# Designing a nanobody against bacterial single-stranded DNA-binding protein

An aspartate sets a negative charge among the leucine and methionine side chains of one strand of the target, a bacterial single-stranded DNA-binding protein. That strand and a neighbouring helix form the site for this nanobody. All structures and binding effects here are computed, and would take experiments to confirm.

Target sequence: MNALKNHVQLIGNLGQDPEIKQLESGKTLAKFSLATTESYKNKKGEYVNDTQWHSIIAWDNLAQIAEKYLHKGKQVALVGKLNHRQYEDKEGIKRYVTEIVASDLMMLGKREPATEDELPF

Starting nanobody: EVQLVESGGGLVQPGGSLTLSCAASGFTFEINQMAWYRQAPGKKRELVAGINPGGNTNYMDSVKGRFTISRDNAKNSVYLQMNSLRAEDTAVYYCATSERISVNAPLPESGYSLWGQGTLVTVSS

Here is the predicted structure of the unmutated complex.
Amino acid sequence: MNALKNHVQLIGNLGQDPEIKQLESGKTLAKFSLATTESYKNKKGEYVNDTQWHSIIAWDNLAQIAEKYLHKGKQVALVGKLNHRQYEDKEGIKRYVTEIVASDLMMLGKREPATEDELPF
Amino acid sequence: EVQLVESGGGLVQPGGSLTLSCAASGFTFEINQMAWYRQAPGKKRELVAGINPGGNTNYMDSVKGRFTISRDNAKNSVYLQMNSLRAEDTAVYYCATSERISVNAPLPESGYSLWGQGTLVTVSS
Repeated sequence: MNALKNHVQLIGNLGQDPEIKQLESGKTLAKFSLATTESYKNKKGEYVNDTQWHSIIAWDNLAQIAEKYLHKGKQVALVGKLNHRQYEDKEGIKRYVTEIVASDLMMLGKREPATEDELPF
Repeated sequence: EVQLVESGGGLVQPGGSLTLSCAASGFTFEINQMAWYRQAPGKKRELVAGINPGGNTNYMDSVKGRFTISRDNAKNSVYLQMNSLRAEDTAVYYCATSERISVNAPLPESGYSLWGQGTLVTVSS
């Protein structure tokens, strides 16, 4: 029941190594992007790739796991919640970001001889 | 071969101690969630303790302060140190693993995909 209120499940690949911040509160924060790519056949029979980028936040114990085991190109499955927030930049313009706060992580697959150029996007 | 093998069960007097071991093979142990479950005759299997790759642990209330779960990634092993054993701790103890790491709440039993055969612990005078 609570899962229906705010629940995101993604499978994708990291776009970069996690950025780690140690906050003054003692909390550890990890940030990374996750690419999800869907390949489908269009009306002309041509294969098309649709890649979406997601901003992922992990806290404390999950942040420490991300720091130690996740790296650019790593494939993961994750569960989390959407967090929409806004801030005002230096020019006074409101900016809106959507982040996914991860609560569950599964590390997938053996990384093949993949480089940045060989990621599905 | 993918498997979990428990050992260290036996007969012990109330107040005694045992250490259970679980040896893992055939998967990447260090990135898996590990747990000990137990099942007494005629009862549902219940979570005893869990430990994630980051070392975060959880325990059922009745064993807190008496049992300690630990892992040794170099030996692909998870342990359960059981102290101050009581008659109600008598059960078959199972090692279980999951590739799913959960930090907000204990992983549900259905999230564990691989189980050992169990080792019997009997606490009796």

Residues are numbered sequentially along each chain, not by an antibody scheme. At the start, CDR3 runs along the target strand, with R100 and S102 meeting the aspartate, target D104. CDR1 rests on target Y69 and M107, and CDR2 reaches target N61. Each step modifies the running best, initially this starting design.

## Step 1: R100->G/V103->Y

In CDR3, R100 forms a salt bridge with target D104, while V103 touches target L62 and pairs backbones with target S103. The substitutions are predicted to weaken binding greatly and are dropped. No reliable pose emerges; the lost charge, a looser backbone or crowding by tyrosine could each contribute.

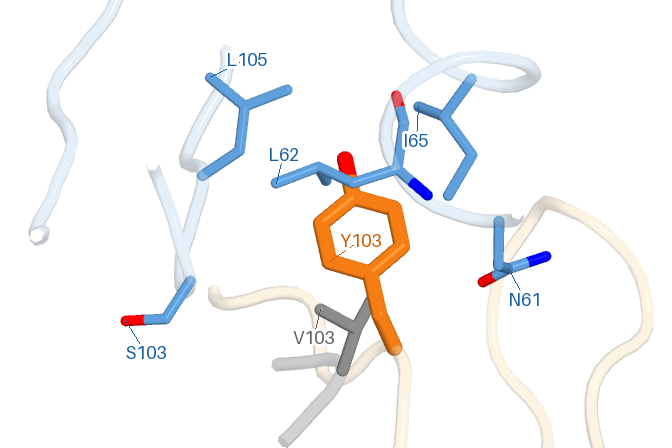
V103->Y overlaid on the earlier pose near target L62 and S103, with the old side chain gray, the new one orange and target residues blue. Each close-up shows one of several predicted models, with close polar atoms joined by dashes; the text follows the consensus of the predictions, so the two can differ.

## Step 2: E30->D/R100->S

E30 in CDR1 lies against target Y69, and R100 pairs with target D104. Shortening both is predicted to weaken binding sharply, so the starting design stays. The variant cannot be placed with confidence. Serine cannot replace the salt bridge, a plausible cost, though D30 may share the blame.

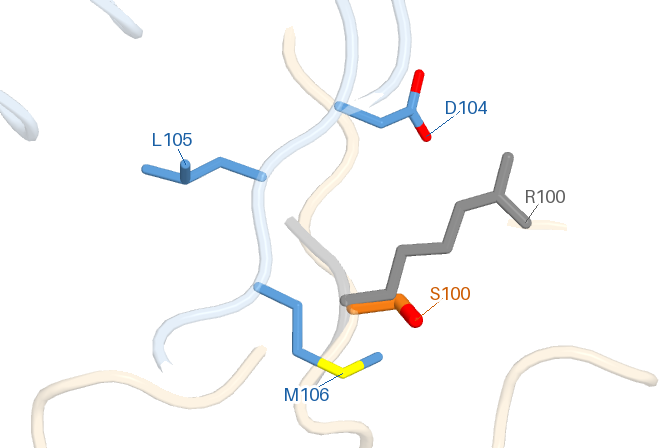
R100->S superimposed on the earlier pose beside target D104, L105 and M106.

## Step 3: R100->K/I101->V

Next to R100 and its bridge to target D104, I101 contacts target I65 and shares a backbone hydrogen bond with target L105. These conservative substitutions are predicted to weaken binding severely and are discarded. With no dependable pose, one can only infer that reach and shape matter beyond charge and hydrophobicity.

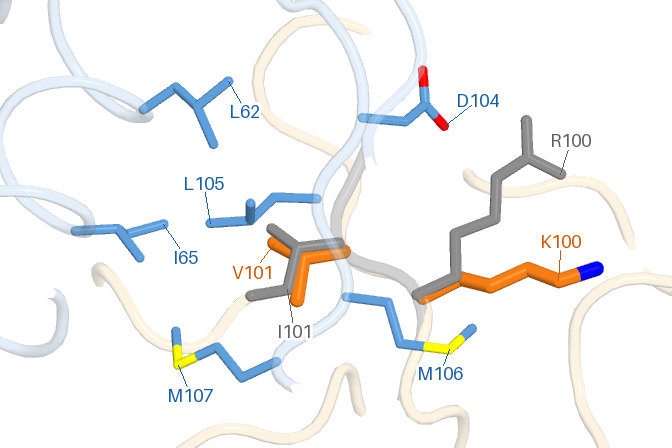
R100->K/I101->V laid onto the earlier pose near target I65, D104 and L105.

## Step 4: S102->R/G111->S

In CDR3, S102 hydrogen-bonds to target D104, whereas G111 has no lasting target contact. The pair is predicted to strengthen binding greatly and becomes the running best.

R102 lies against target D104 and forms a salt bridge with it, and binder N56 now touches target N61. S111 finds no regular partner but may stiffen the loop. The gain cannot be assigned to either substitution alone.

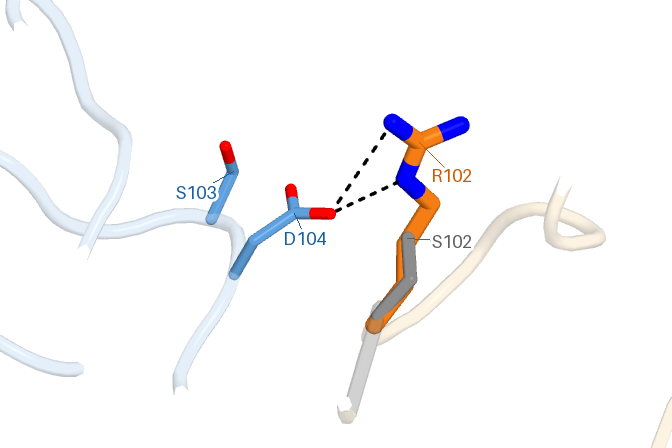
S102->R beside target S103 and D104.

## Step 5: N56->W/R100->Y

N56 in CDR2 touches target N61, and R100 bridges to target D104. Making both aromatic is predicted to weaken binding, and neither is kept. W56 still meets target N61, Y100 rests on target M106, and binder I101 adds packing against target L105. The added packing may not repay the lost salt bridge.

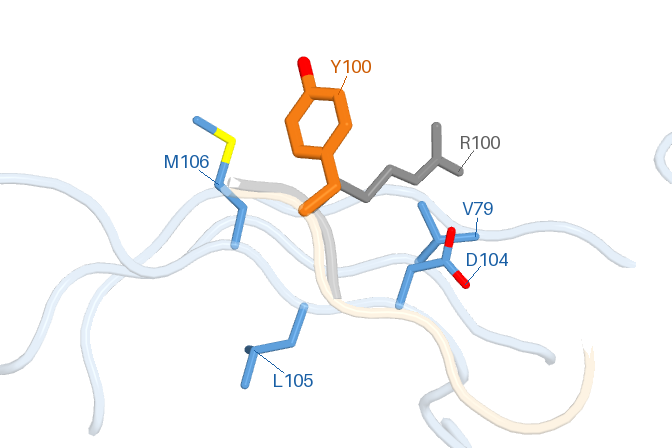
R100->Y near target V79, D104 and M106.

## Step 6: E30->D/G54->L

E30 rests on target Y69, while G54 in CDR2 hydrogen-bonds through its backbone to target N61. Binding is predicted to weaken greatly, leaving the running best unchanged.

D30 trades its packing for a backbone hydrogen bond to target Y69, and L54 contacts target N61, Q64 and I65. Target N61 loses its hydrogen bonds to binder positions 52 and 54 and gains one to N56. Leucine's bulk may disturb the fit of CDR2, although D30 could also be costly.

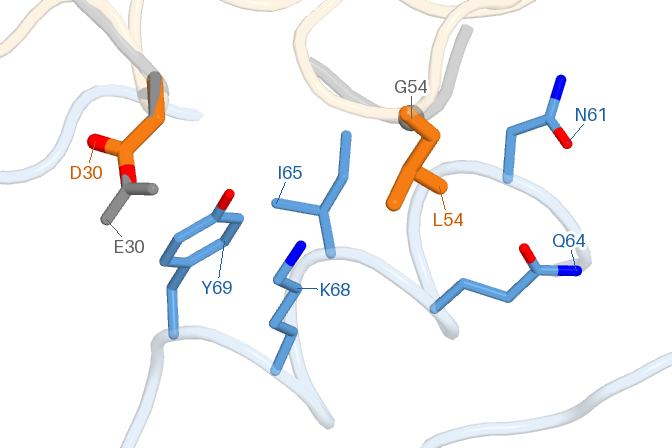
E30->D/G54->L near target N61, I65 and Y69, with the old binder laid onto the new pose.

## Step 7: I31->W/N56->T

I31 in CDR1 sits against target Y69 and M107, and N56 against target N61. Predicted binding is about the same, and the running best stays.

W31 keeps both partners and extends to target K74, G109, K110 and R111. T56 hydrogen-bonds to target N61, while binder G54 loses its bond there. Gains and losses may cancel, or the wider contact may be worth little.

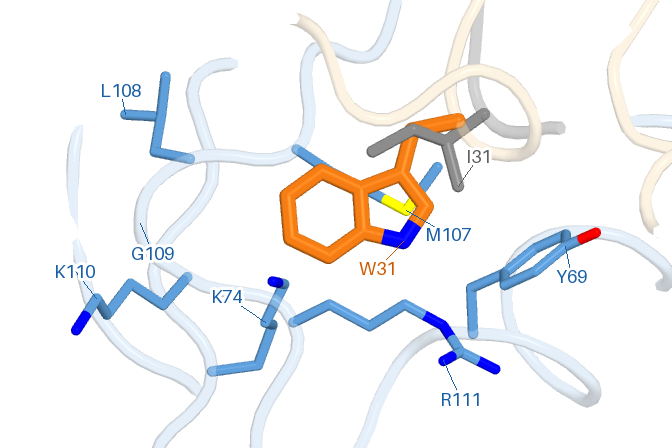
I31->W among target Y69, K74, M107 and R111.

## Step 8: N52->T/R102->T

N52 in CDR2 hydrogen-bonds to target N61, and R102 pairs with target D104. Threonine at both positions is predicted to weaken binding sharply and is rejected. No trustworthy pose is available to explain why. Branching close to the backbone may fit poorly in either loop.

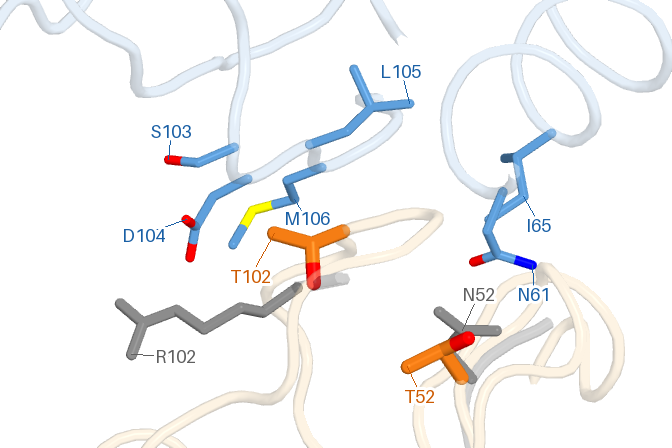
N52->T/R102->T overlaid on the earlier pose near target N61 and D104.

## Step 9: N32->R/R102->S

N32 in CDR1 has no persistent target contact; R102, bridged to target D104, reverts to serine. This combination is predicted to strengthen binding and is carried forward.

S102 again hydrogen-bonds to target D104, so arginine is dispensable here. R32 has no stable partner, but binder T28 now touches target Y69, and E30 gains a salt bridge to target K68 and a hydrogen bond to Y69. Binder N52, N56 and V103 lose contacts with target N61. An indirect improvement in how CDR1 sits is one possible explanation.

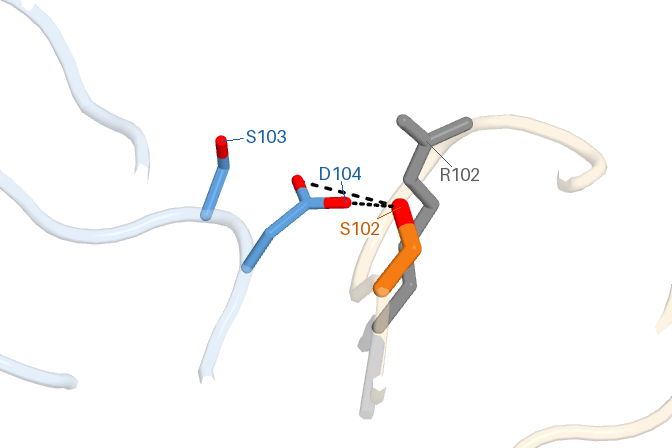
R102->S next to target S103 and D104.

## Step 10: E99->N/I101->V

E99 in CDR3 leans on target M106; I101 now touches target L62 and pairs backbones with L105. The substitutions are predicted to weaken binding greatly and are set aside.

Both positions keep those contacts, V101 adds target I65, and binder R100 adds target M106. Binder G54 loses its hydrogen bond to target N61, but the contacts otherwise do little to explain so large a loss.

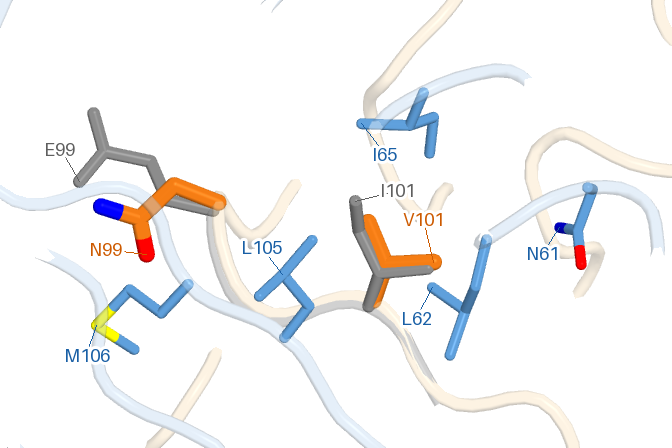
E99->N/I101->V near target L62, I65, L105 and M106.

## Step 11: E99->N/S113->G

E99 contacts target M106, while S113, later in CDR3, has no consistent partner. Binding is predicted to remain essentially unchanged, so the running best stands. The pose moves, with N99 still on target M106. Asparagine thus seems tolerable, pointing to I101->V as the likelier liability in step 10, unless G113 compensates here.

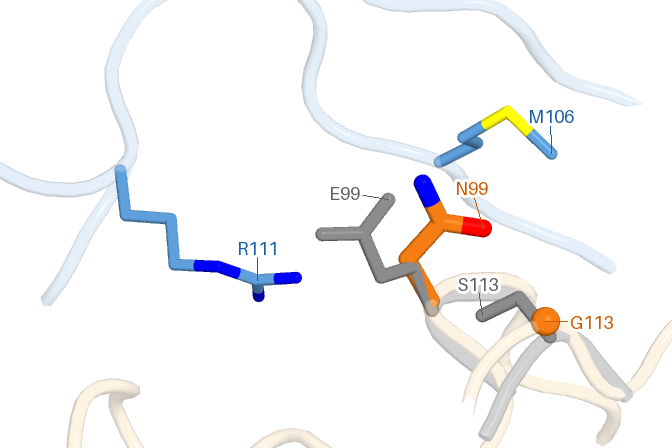
E99->N/S113->G with target M106 and R111.

## Step 12: I31->E/I101->Y

I31 nestles against target I65, Y69 and M107, and I101 meets target L62 and the L105 backbone. Replacing both is predicted to weaken binding severely, and the isoleucines stay. The variant has no convincing pose. A charge in a hydrophobic patch and a large ring beside paired backbones are both plausible causes.

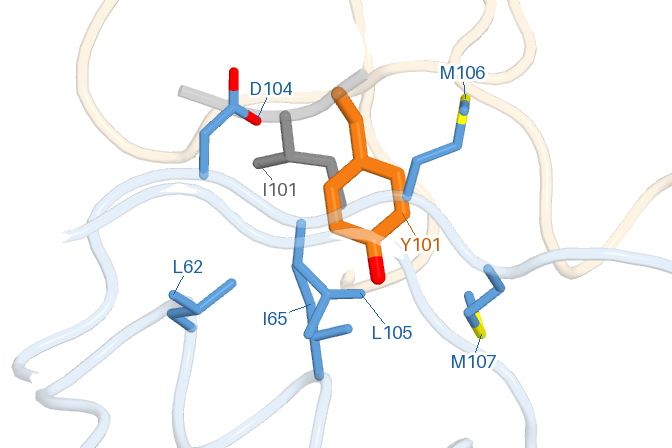
I101->Y near target L62, I65 and L105.

## Step 13: E99->S/V103->I

E99 lies on target M106; V103 touches target L62 and S103, pairing backbones with the latter. These changes are predicted to weaken binding and are not retained. I103 preserves valine's contacts, whereas S99 only grazes target L105 and M106. Reduced packing at position 99 may be responsible, though isoleucine's extra bulk cannot be excluded.

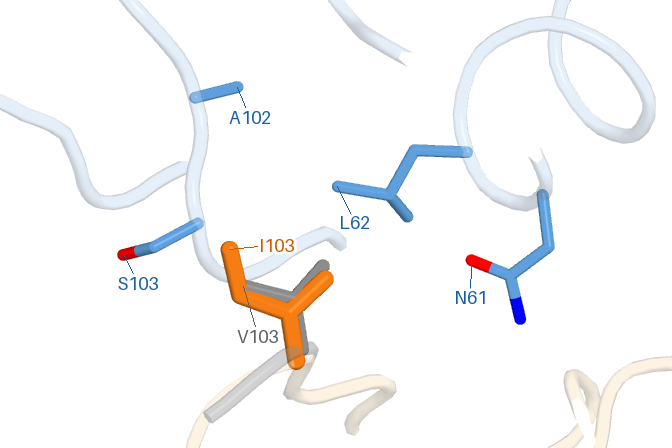
V103->I beside target L62, A102 and S103.

## Step 14: E99->K/R100->K

E99 touches target M106, and R100 holds the salt bridge to target D104. The two lysines are predicted to weaken binding greatly and are dropped.

The nanobody repositions, with K99 reaching target E112 and E116, and K100 leaving target D104 for M106, L119 and F121. Binder R32 bridges to those glutamates, while T28, I31 and G54 lose helix contacts. The added positive charge may draw the binder toward the target's acidic tail.

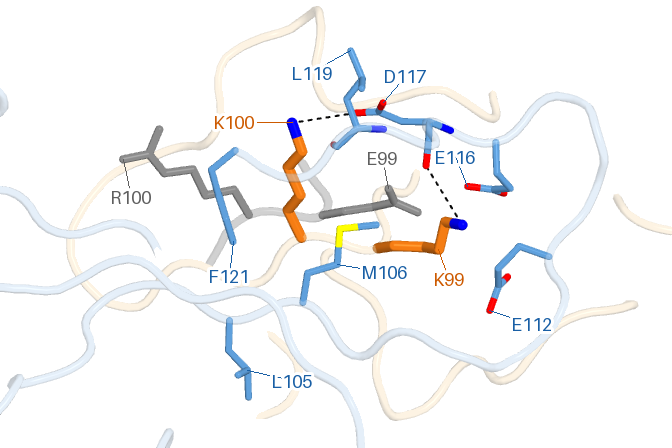
E99->K/R100->K with target M106, E112, E116, L119 and F121.

## Step 15: I31->M/S102->N

I31 contacts target I65, Y69 and M107, and S102 hydrogen-bonds to target D104. Predicted binding weakens sharply, so the running best is retained. The pose is too uncertain to interpret. Flexible methionine may fit the patch less well, or asparagine may suit the strand poorly.

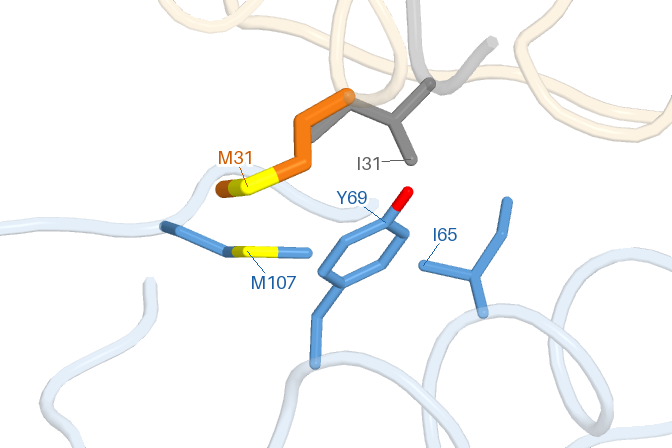
I31->M beside target I65, Y69 and M107.

## Step 16: E99->N/R100->M

E99 on target M106 and R100 on target D104 both lose their charges. This is predicted to weaken binding greatly, and the variant is discarded. N99 keeps its contact, and M100 lies against target D104 and M106 without a salt bridge. Since step 11 tolerates N99, losing arginine is the likelier cause.

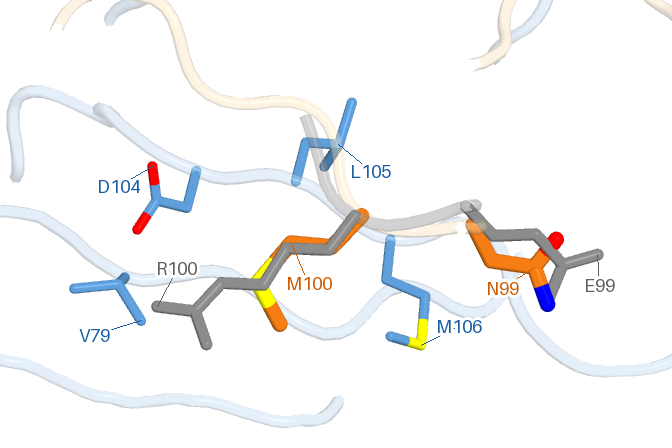
E99->N/R100->M near target V79, D104 and M106.

## Step 17: T28->V/P106->G

T28 in CDR1 touches target Y69, while binder P106 in CDR3 makes no sustained contact. Together the substitutions are predicted to strengthen binding, giving a new running best.

V28 stays on target Y69, G106 gains no partner, and binder V103 loses contact with target L62. Valine may suit the aromatic ring better, or glycine may relax CDR3; the contacts do not settle it.

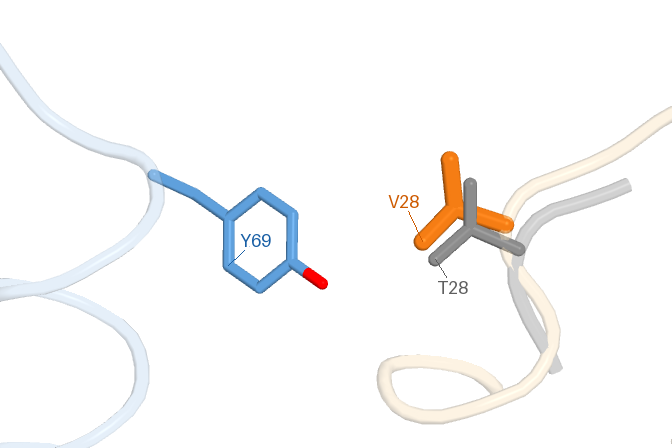
T28->V beside target Y69.

## Step 18: G54->L/E99->R

The backbone of G54 hydrogen-bonds to target N61, and E99 rests on target M106. The pair is predicted to weaken binding severely and is not adopted.

In an altered pose, L54 contacts target N61 and I65, and R99 keeps target M106 while reaching E112 and forming a salt bridge with E118. Binder V28 leaves target Y69, and I31 and P53 leave target I65. Leucine's bulk, attraction to the acidic tail, or both may unseat the binder from the helix.

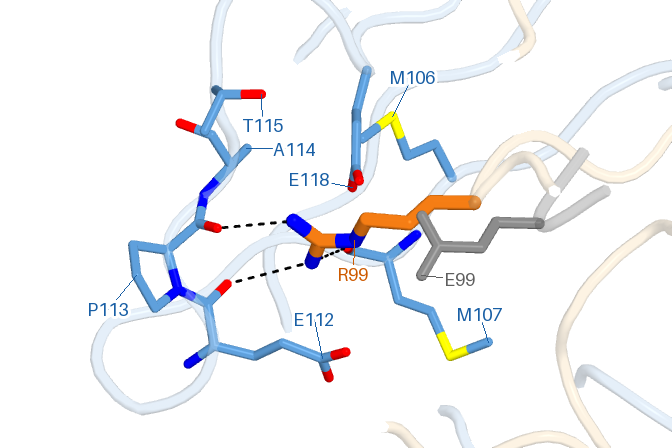
E99->R with target M106, M107, E112 and E118.

## The best design

The overall best comes from step 17 and carries T28->V/N32->R/P106->G/G111->S. Together these are predicted to strengthen binding greatly over the start, and the modelled interface is confident.

Final sequence: EVQLVESGGGLVQPGGSLTLSCAASGFVFEIRQMAWYRQAPGKKRELVAGINPGGNTNYMDSVKGRFTISRDNAKNSVYLQMNSLRAEDTAVYYCATSERISVNAGLPESSYSLWGQGTLVTVSS

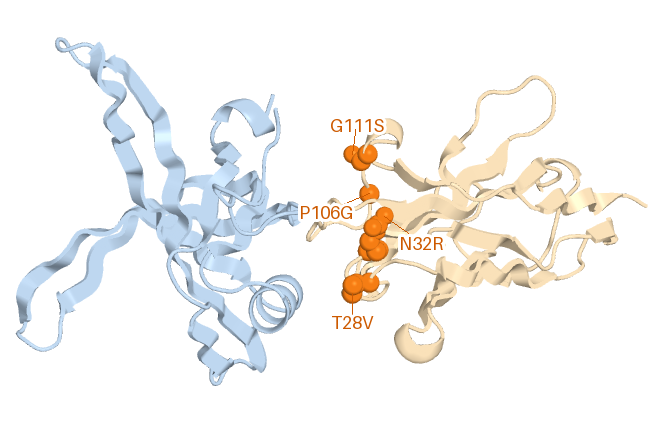
The whole final complex, with the target pale blue, the binder pale orange and side chains that differ from the start as orange spheres.

## What this target wants

Along the strand, the predictions favor a CDR3 that pairs the backbones of I101 and V103 with target L105 and S103. Isoleucine suits position 101, against target L62 and I65, and compact valine suits 103. Arginine is favored at 100 for its salt bridge to target D104: every variant replacing it fares worse, although each carries a second substitution. At 102, serine or arginine can engage the same aspartate. Position 99 appears to need enough side chain to cover target M106, as glutamate or asparagine provides.

Along the helix, the favored binder puts hydrophobic V28 and I31 against target Y69, with tryptophan apparently tolerated at 31. Acidic E30 pairs with target K68, P53 rests on target I65, and small G54 offers its backbone to target N61. Loop positions without direct contacts also deserve attention, since most of the retained substitutions lie there.

The predictions, all from paired substitutions, argue against positive charge at binder position 99, bulk at 54, a charge at 31, shortening E30 and resizing I101. They also disfavor new contacts with the target's acidic tail that come at the expense of the helix and strand.